Q: What surface does this minibinder cover on its target, nucleoside 2-deoxyribosyltransferase from Colletotrichum?

The target sequence is MQDVSSSQSRVILPLSKPSATEPAGKSVFLAGTTSKKDWRKDLIESIAHLPITIFNPFRPDWDSTWREDISDTRFKEQVEWELEMQERTDIVVVYFEAGTEAHISLLELGLCARSGKAIVACPEGYKKRGNVQVVCARFGIPLLESYEDLRDELIRTLGN

The starting binder is ESFDAFLARGPTMEDLQAFLRRQLRRGESAEELDRMFERYAAANGMTLPFAVEQQMERNRRILGLR

The two are predicted to dock like this:
């Protein structure tokens, strides 16, 4: 469609990094479940009109030749980029999807829980929902029950 | 219980929200509740200004304040 004169979101993929001195609006890292429905695409589309920076960890060249081991340089670089960008962003979105394992998303939640910048959705049907609930209560993290509520809360937070 | 003694116990954010609700019921001003949260945030390593502001707003919503 037309993407005209108005300010637009900027989507950053691995391994690109914005300059530390770059003036910018708020930034968001999209952590969370990898699933068949591309929730990140839908979320990015719904906030595309805002003057924000969005870090999307999606790696289009990921395939079955990658070893998930520190000895694989591609894997190590990906994880290091994810950690660095999560540290630099204003908001870390963590979406859990029912029927997924989301082991890395649990780790990422733990790493950012004390910062105050996490926004979490964890619907009924996610196996470790109870652990997510307790962590979010302990650290005052907004915990939503659906993707749609997560989207709405993110938009509210970005509009402040 | 004094706020200093409260902080010394290592409270969670959930504990803080309950403490603030008790102070609000006893007539404490919203401004003082914000100052208590700011001290809590500093004591717990929450130092990013945007994150602190957002949590303060969330706490106000939980307490029924603006």
């Amino acid at each position: 469609m037309q993407d005209v004169s108005s300010s637009q979101s900027r989507v950053i993929l691995p391994l690109s990094k914005p300059s530390a001195t770059e003036p910018a609006g708020k930034s968001v890292f999209l952590a969370g479940t990898t699933s068949k429905k591309d929730w990140r695409k839908d979320l990015i589309e719904s906030i595309a009109h805002l003057p924000i920076t969005i870090f999307n960890p999606f790696r289009p060249d990921w395939d079955s030749t990658w070893r998930e081991d520190i000895s694989d340089t591609r894997f190590k670089e990906q994880v290091e980029w994810e950690l660095e960008m999560q540290e630099r962003t204003d908001i870390v979105v963590v979406y859990f999807e029912a029927g997924t394992e989301a082991h890395i998303s649990l780790l990422e939640l733990g790493l950012c829980a004390r910062s105050g910048k996490a926004i979490v959705a964890c619907p009924e049907g996610y196996k470790k929902r109870g652990n997510v609930q307790v962590v979010c209560a302990r650290f005052g993290i907004p915990l939503l029950e659906s993707y749609e509520d997560l989207r709405d809360e993110l938009i509210r937070t970005l509009g402040n | 219980e004094s706020f200093d003694a409260f902080l010394a116990r290592g409270p969670t954010m959930e504990d803080l929200q309950a403490f603030l609700r008790r102070q609000l019921r006893r007539g404490e001003s919203a401004e003082e509740l914000d100052r208590m949260f700011e001290r809590y945030a500093a004591a717990n390593g929450m130092t990013l200004p945007f994150a602190v502001e957002q949590q303060m707003e969330r706490n106000r919503r939980i307490l029924g304040l603006r």

A: It covers the target's helix end and adjoining loop at A137 to P142, a loop around G116 and K117, and a patch formed by K26, D90, I91 and T157. All structures and binding effects here are predictions, and none is a measurement. Each mutant is built on and compared with the incumbent, the best design so far.

Q: What does G10->Y do to the starting binder?

A: It is predicted to bind far worse. Binder G10 sits in a loop without lasting target contact, and the mutant cannot be placed reliably. Contacts don't explain the loss, though the loop may need glycine's flexibility.

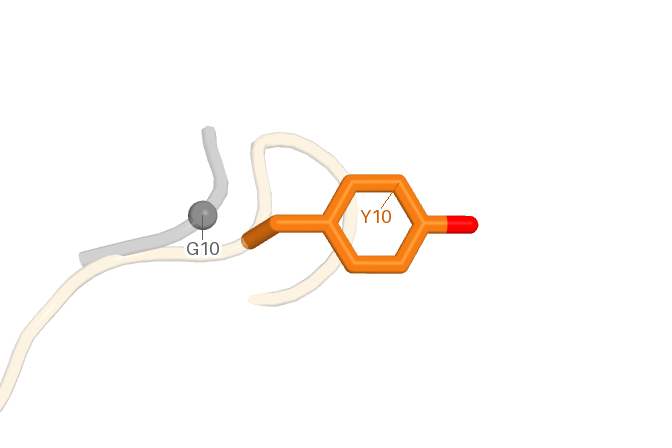
G10->Y, with no target residue near enough to draw; close-ups show the old side chain in gray, the new in orange and target residues in blue. In every panel, a dashed line is a polar contact in that particular model; the text follows the consensus of the predictions, so the two can differ.

Q: And Q17->A, in the binder's second helix?

A: That is a large predicted loss. Q17 has no persistent contact with the target, yet with alanine no dependable binding arrangement emerges. The contacts offer no reason.

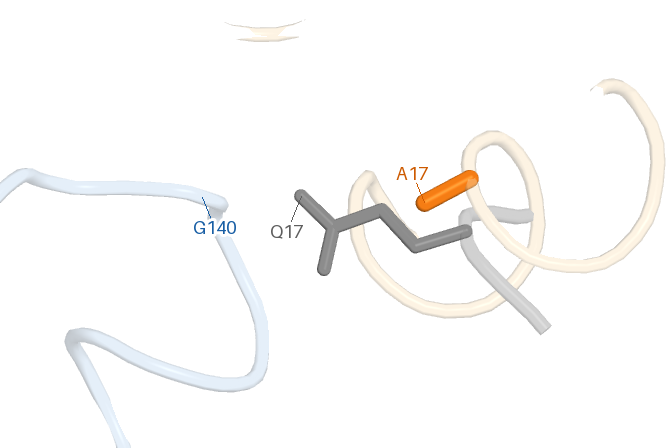
Q17->A beside target G140.

Q: What about E1->M together with L48->S?

A: The pair outperforms the start in silico and becomes the incumbent. Binder position 1 stays off the target either way. In the binder's loop, L48 rests against target K117, whereas S48 hydrogen bonds to target D90, a natural match of hydroxyl and carboxylate. The backbone hydrogen bond to target R138 also passes from binder M13 to E14. The serine is a plausible cause, but neither swap is tested alone.

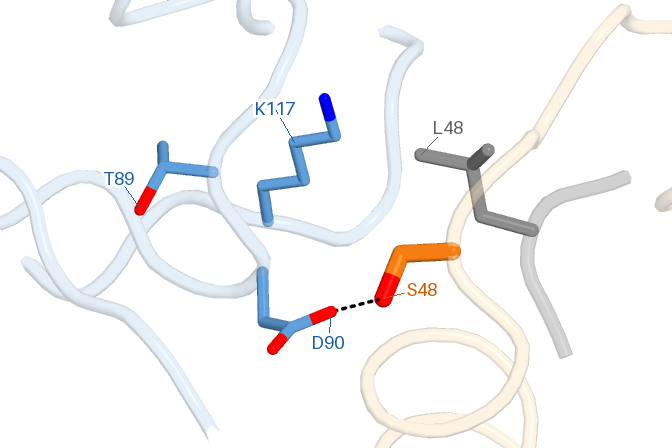
L48->S with target T89, D90 and K117.

Q: How do M13->K and E14->Q fare?

A: They score far below the incumbent. In the second helix, M13 lies against target F139 and G140, while E14 touches target R138 and bonds to its backbone. The mutant has no trustworthy placement. Putting a charge on methionine's nonpolar resting place may be costly, but the two effects can't be separated.

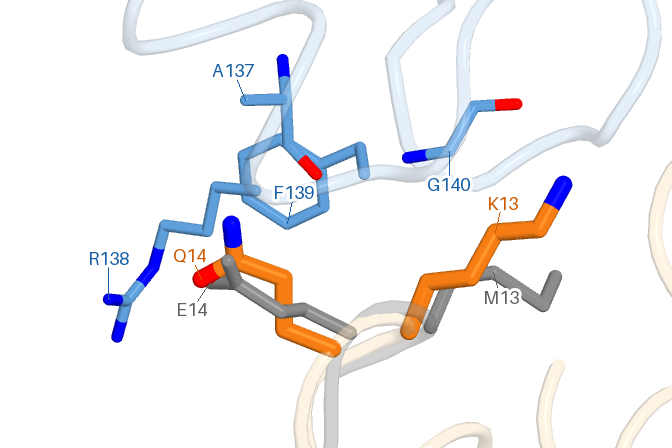
M13->K and E14->Q laid onto the earlier design's pose, with target A137, R138, F139 and G140.

Q: What happens with Q55->M, in the fourth helix?

A: It is a poorer predicted binder. In the incumbent, Q55 only grazes target G140. Methionine settles against target G116, and binder M13 regains its backbone bond to R138, without net benefit. Perhaps this spot, lined with target backbone, prefers a polar side chain.

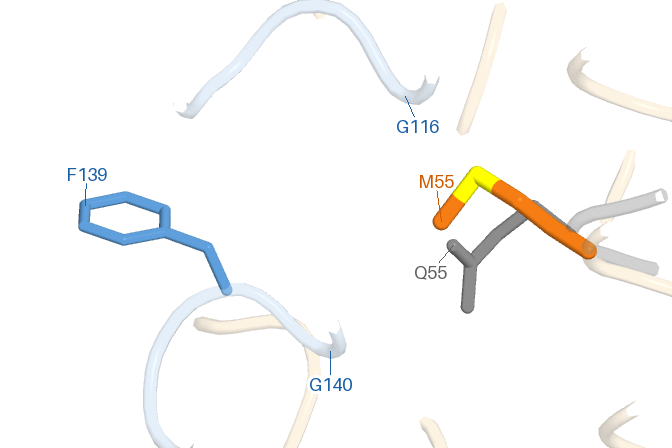
Q55->M with target G116, F139 and G140.

Q: And T12->M with Q17->F?

A: Predicted binding is about unchanged, so the incumbent stays. In the binder's loop, M12 extends threonine's contact with target R138 to F139, and F17 leans on target G140, which glutamine only brushes. Binder M46 also reaches target G116, and binder R58 forms a salt bridge with target E153. Added contacts evidently need not improve the prediction.

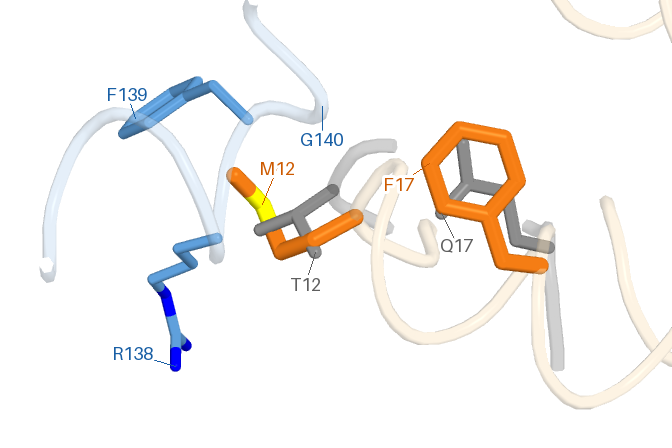
T12->M and Q17->F with target R138, F139 and G140.

Q: What comes of M13->K with F50->H?

A: The mutant underperforms badly in silico. F50, in the fourth helix, nestles among target K26, D90, I91, T157 and L158, and M13 covers target F139 and G140. With both replaced by more polar residues, the binder finds no convincing position. Lost nonpolar contact is a likely cause, though neither swap can be singled out.

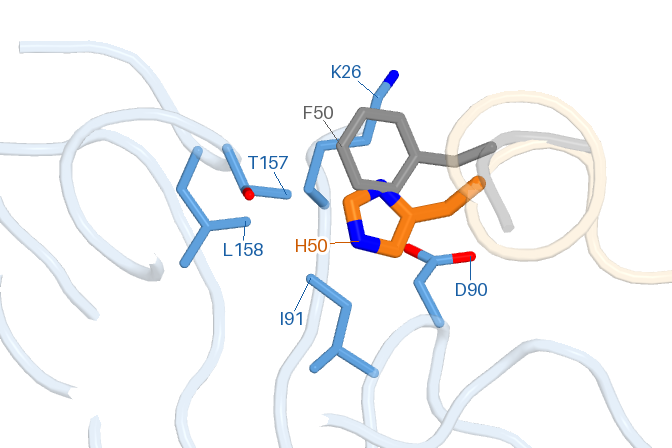
F50->H laid onto the earlier design's pose, with target K26, D90, I91, T157 and L158.

Q: How about M46->N, in the loop before the fourth helix?

A: It scores far below the incumbent. M46 lies against target S115; asparagine keeps that contact and adds a hydrogen bond to its backbone. Binder G10, P11 and N44 also gain hydrogen bonds to target R114. These contacts don't account for the loss, although methionine's nonpolar length may matter.

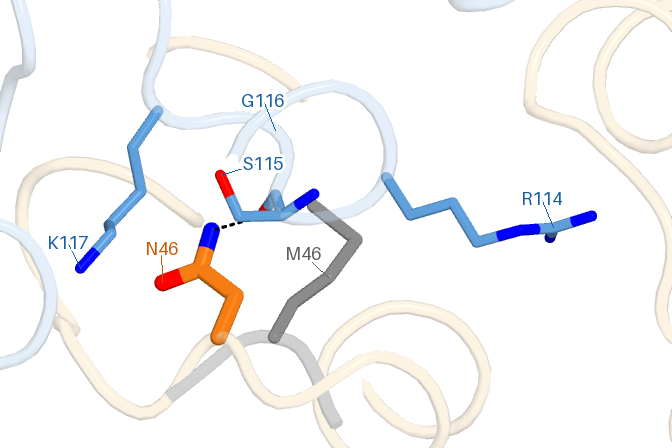
M46->N with target R114, S115, G116 and K117.

Q: What does R58->I do?

A: It is predicted to bind much worse. R58 reaches from the fourth helix to lie against target P142, and with isoleucine the binder's placement becomes uncertain. A shorter, branched side chain may be unable to span that gap.

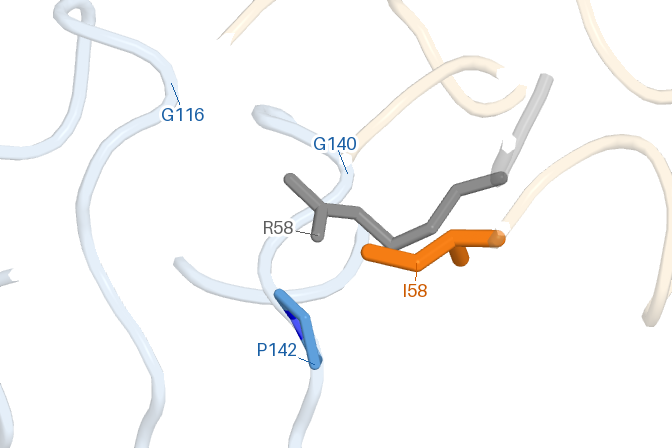
R58->I with target G116, G140 and P142.

Q: And Q17->L combined with F50->E?

A: The result is a large predicted loss, with no reliable model of the complex. Q17 has only a glancing contact with target G140 to lose. Glutamate, however, removes the ring from target I91 and L158 and would bring a negative charge near target D90. That looks unfavorable, but the leucine may contribute too.

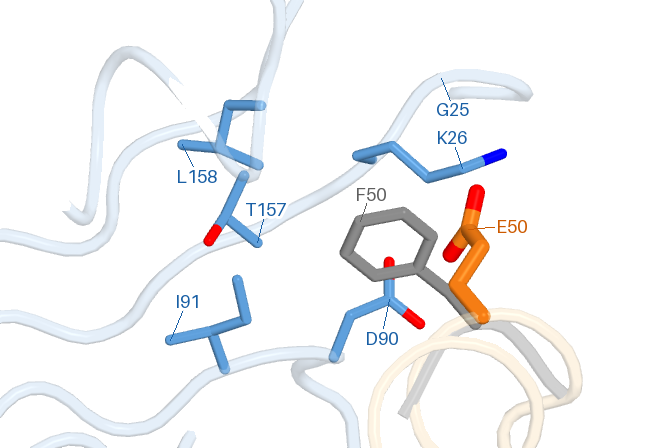
F50->E laid onto the earlier design's pose, with target G25, K26, D90, I91, T157 and L158.

Q: What about M46->W and S48->N, both in one loop?

A: This is a much poorer predicted binder. The incumbent has M46 against target S115 and S48 bonded to target D90, while the mutant has no well-defined position. Both replacements are bulkier and may crowd the loop, but their shares are unknown.

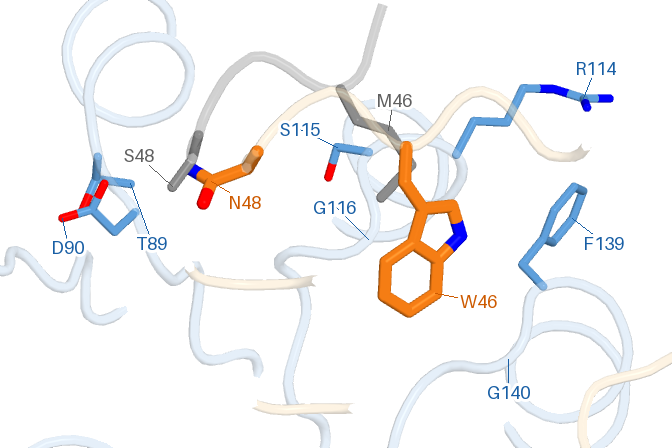
M46->W and S48->N with target T89, D90, R114, S115, G116, F139 and G140.

Q: How does F50->V compare?

A: It scores below the incumbent. Valine still touches target K26 and D90 but loses phenylalanine's contacts with I91, T157 and L158. This lone swap suggests that the patch needs a large side chain as well as a nonpolar one.

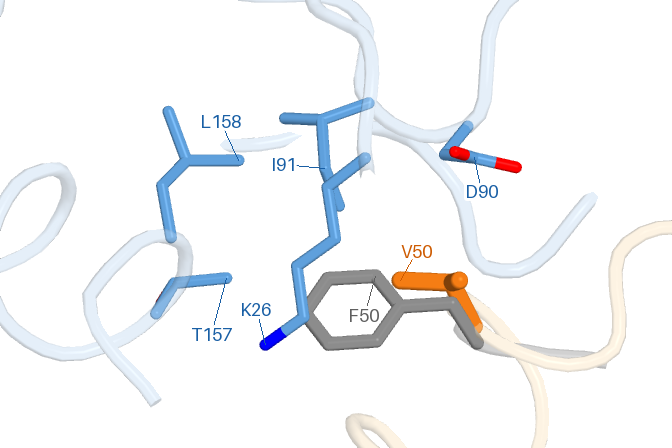
F50->V with target K26, D90, I91, T157 and L158.

Q: And R58->S?

A: It underperforms by a wide margin in silico. Arginine's contact with target P142 gives way to an uncertain placement. Polar serine and nonpolar isoleucine both fall short, which points to arginine's length, its charge or both.

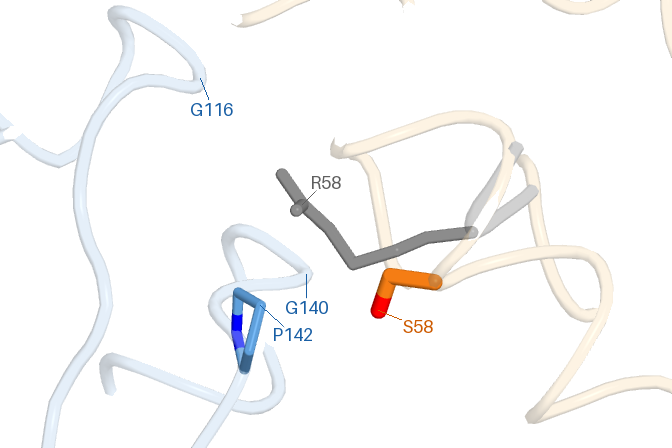
R58->S with target G116, G140 and P142.

Q: What happens with T47->Y?

A: It is predicted to bind worse. T47, in the binder's loop, skims target K117, and tyrosine holds no lasting target contact. The ring finds no partner, though so small a contact change hardly explains the loss.

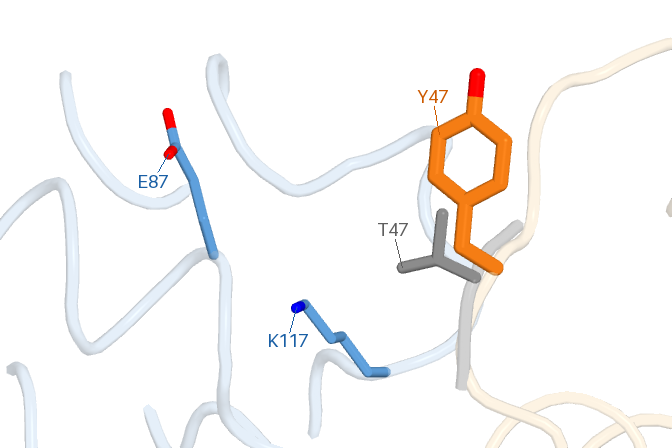
T47->Y with target E87 and K117.

Q: How do E14->R and Q55->N fare together?

A: They give a predicted gain, and both enter the incumbent. R14 keeps glutamate's backbone bond and contact with target R138, despite bringing two positive charges together. N55 trades a faint touch on target G140 for a hydrogen bond to the backbone of target G116, a job suited to its short amide. Binder G10, P11 and N44 also bond to target R114, but those bonds accompany the loss with M46->N too. Neither swap can take the credit alone.

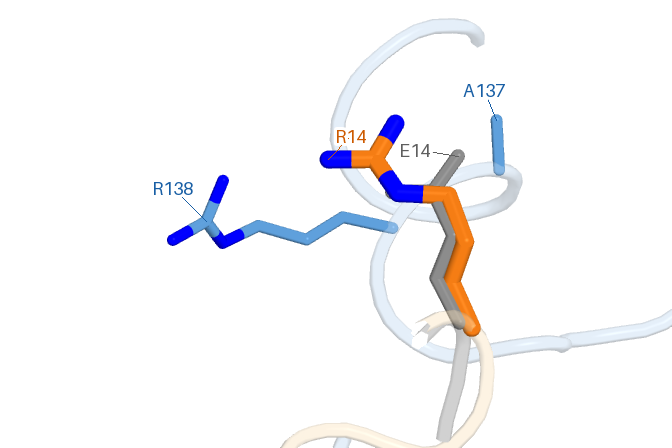
E14->R with target A137 and R138.

Q: What does Q17->R do?

A: It scores above the incumbent and replaces it. Glutamine has no persistent target contact in that design, and arginine only brushes target G140, so contacts explain little. Given the loss with alanine, a long side chain may help here, although phenylalanine brings no gain when paired with T12->M.

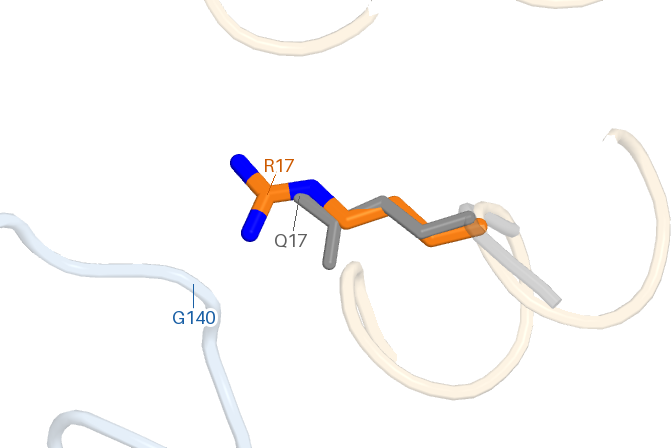
Q17->R beside target G140.

Q: And A51->L, in the fourth helix?

A: Leucine makes a poorer predicted binder. It extends alanine's contact with target K117 to G116, and binder R17 gains a hydrogen bond to the backbone of target G140. However, binder M13 leaves target F139, and binder R14 and N44 lose their bonds to target R138 and R114. The extra bulk may nudge the binder out of place.

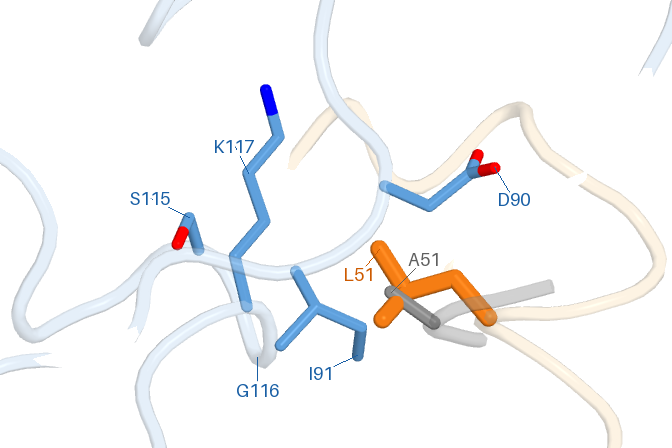
A51->L with target D90, I91, S115, G116 and K117.

Q: What about P11->D with Q54->E?

A: The pair underperforms in silico. In the binder's loop, D11 keeps proline's backbone hydrogen bond to target R114, and in the fourth helix, E54 touches target T157 as glutamine does. The contacts leave the loss unexplained; added negative charge or lost proline rigidity could be responsible.

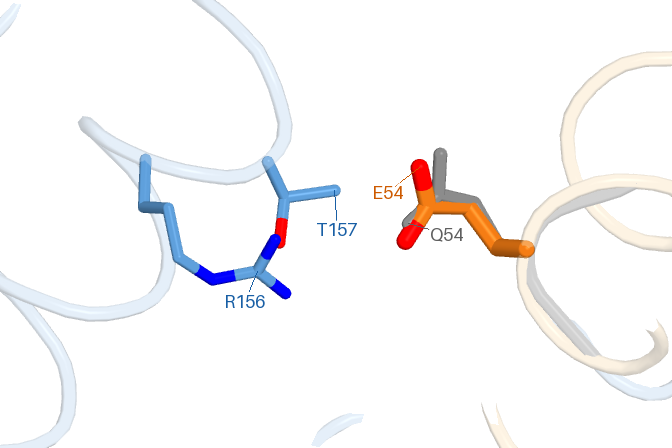
Q54->E with target R156 and T157.

Q: Which design comes out best overall?

A: The one carrying E1->M, E14->R, Q17->R, L48->S and Q55->N. It is predicted to bind far better than the start, with a confidently modelled interface.

Its sequence is MSFDAFLARGPTMRDLRAFLRRQLRRGESAEELDRMFERYAAANGMTSPFAVEQNMERNRRILGLR

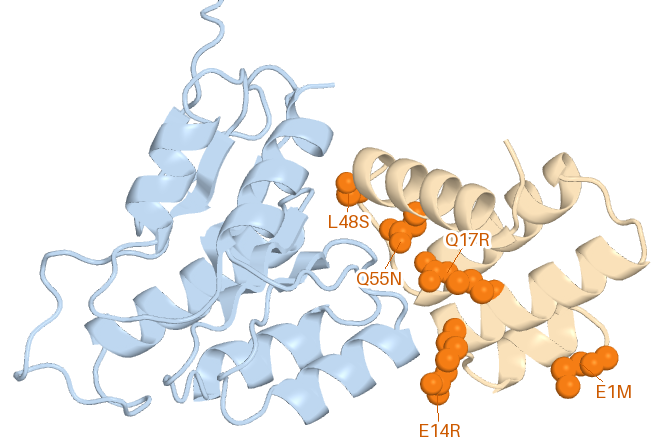
The whole final complex, with the target in pale blue, the binder in pale orange and side chains that differ from the start as orange spheres.

Q: So what does this target want from a binder?

A: The predictions favor a large nonpolar ring at binder position 50, against target K26, D90, I91 and T157, and a long arginine at 58, against target P142. They favor keeping methionine at 46, over target S115 and G116, and probably at 13, over target F139 and G140. Arginine is the best residue tried at 17, for unclear reasons.

Short polar side chains appear to suit the hydrogen-bonding sites, with binder S48 meeting target D90 and binder N55 meeting the G116 backbone, though each arrives with another swap. The binder's backbone also holds target R114 through positions 10 and 11, and target R138 through 14, where arginine is tolerated.

The predictions argue against shrinking binder F50 or R58, making M13 or M46 polar, and adding bulk at G10, T47 or A51. Extra contacts alone are a poor guide, since several mutants gain them without any improvement in predicted binding.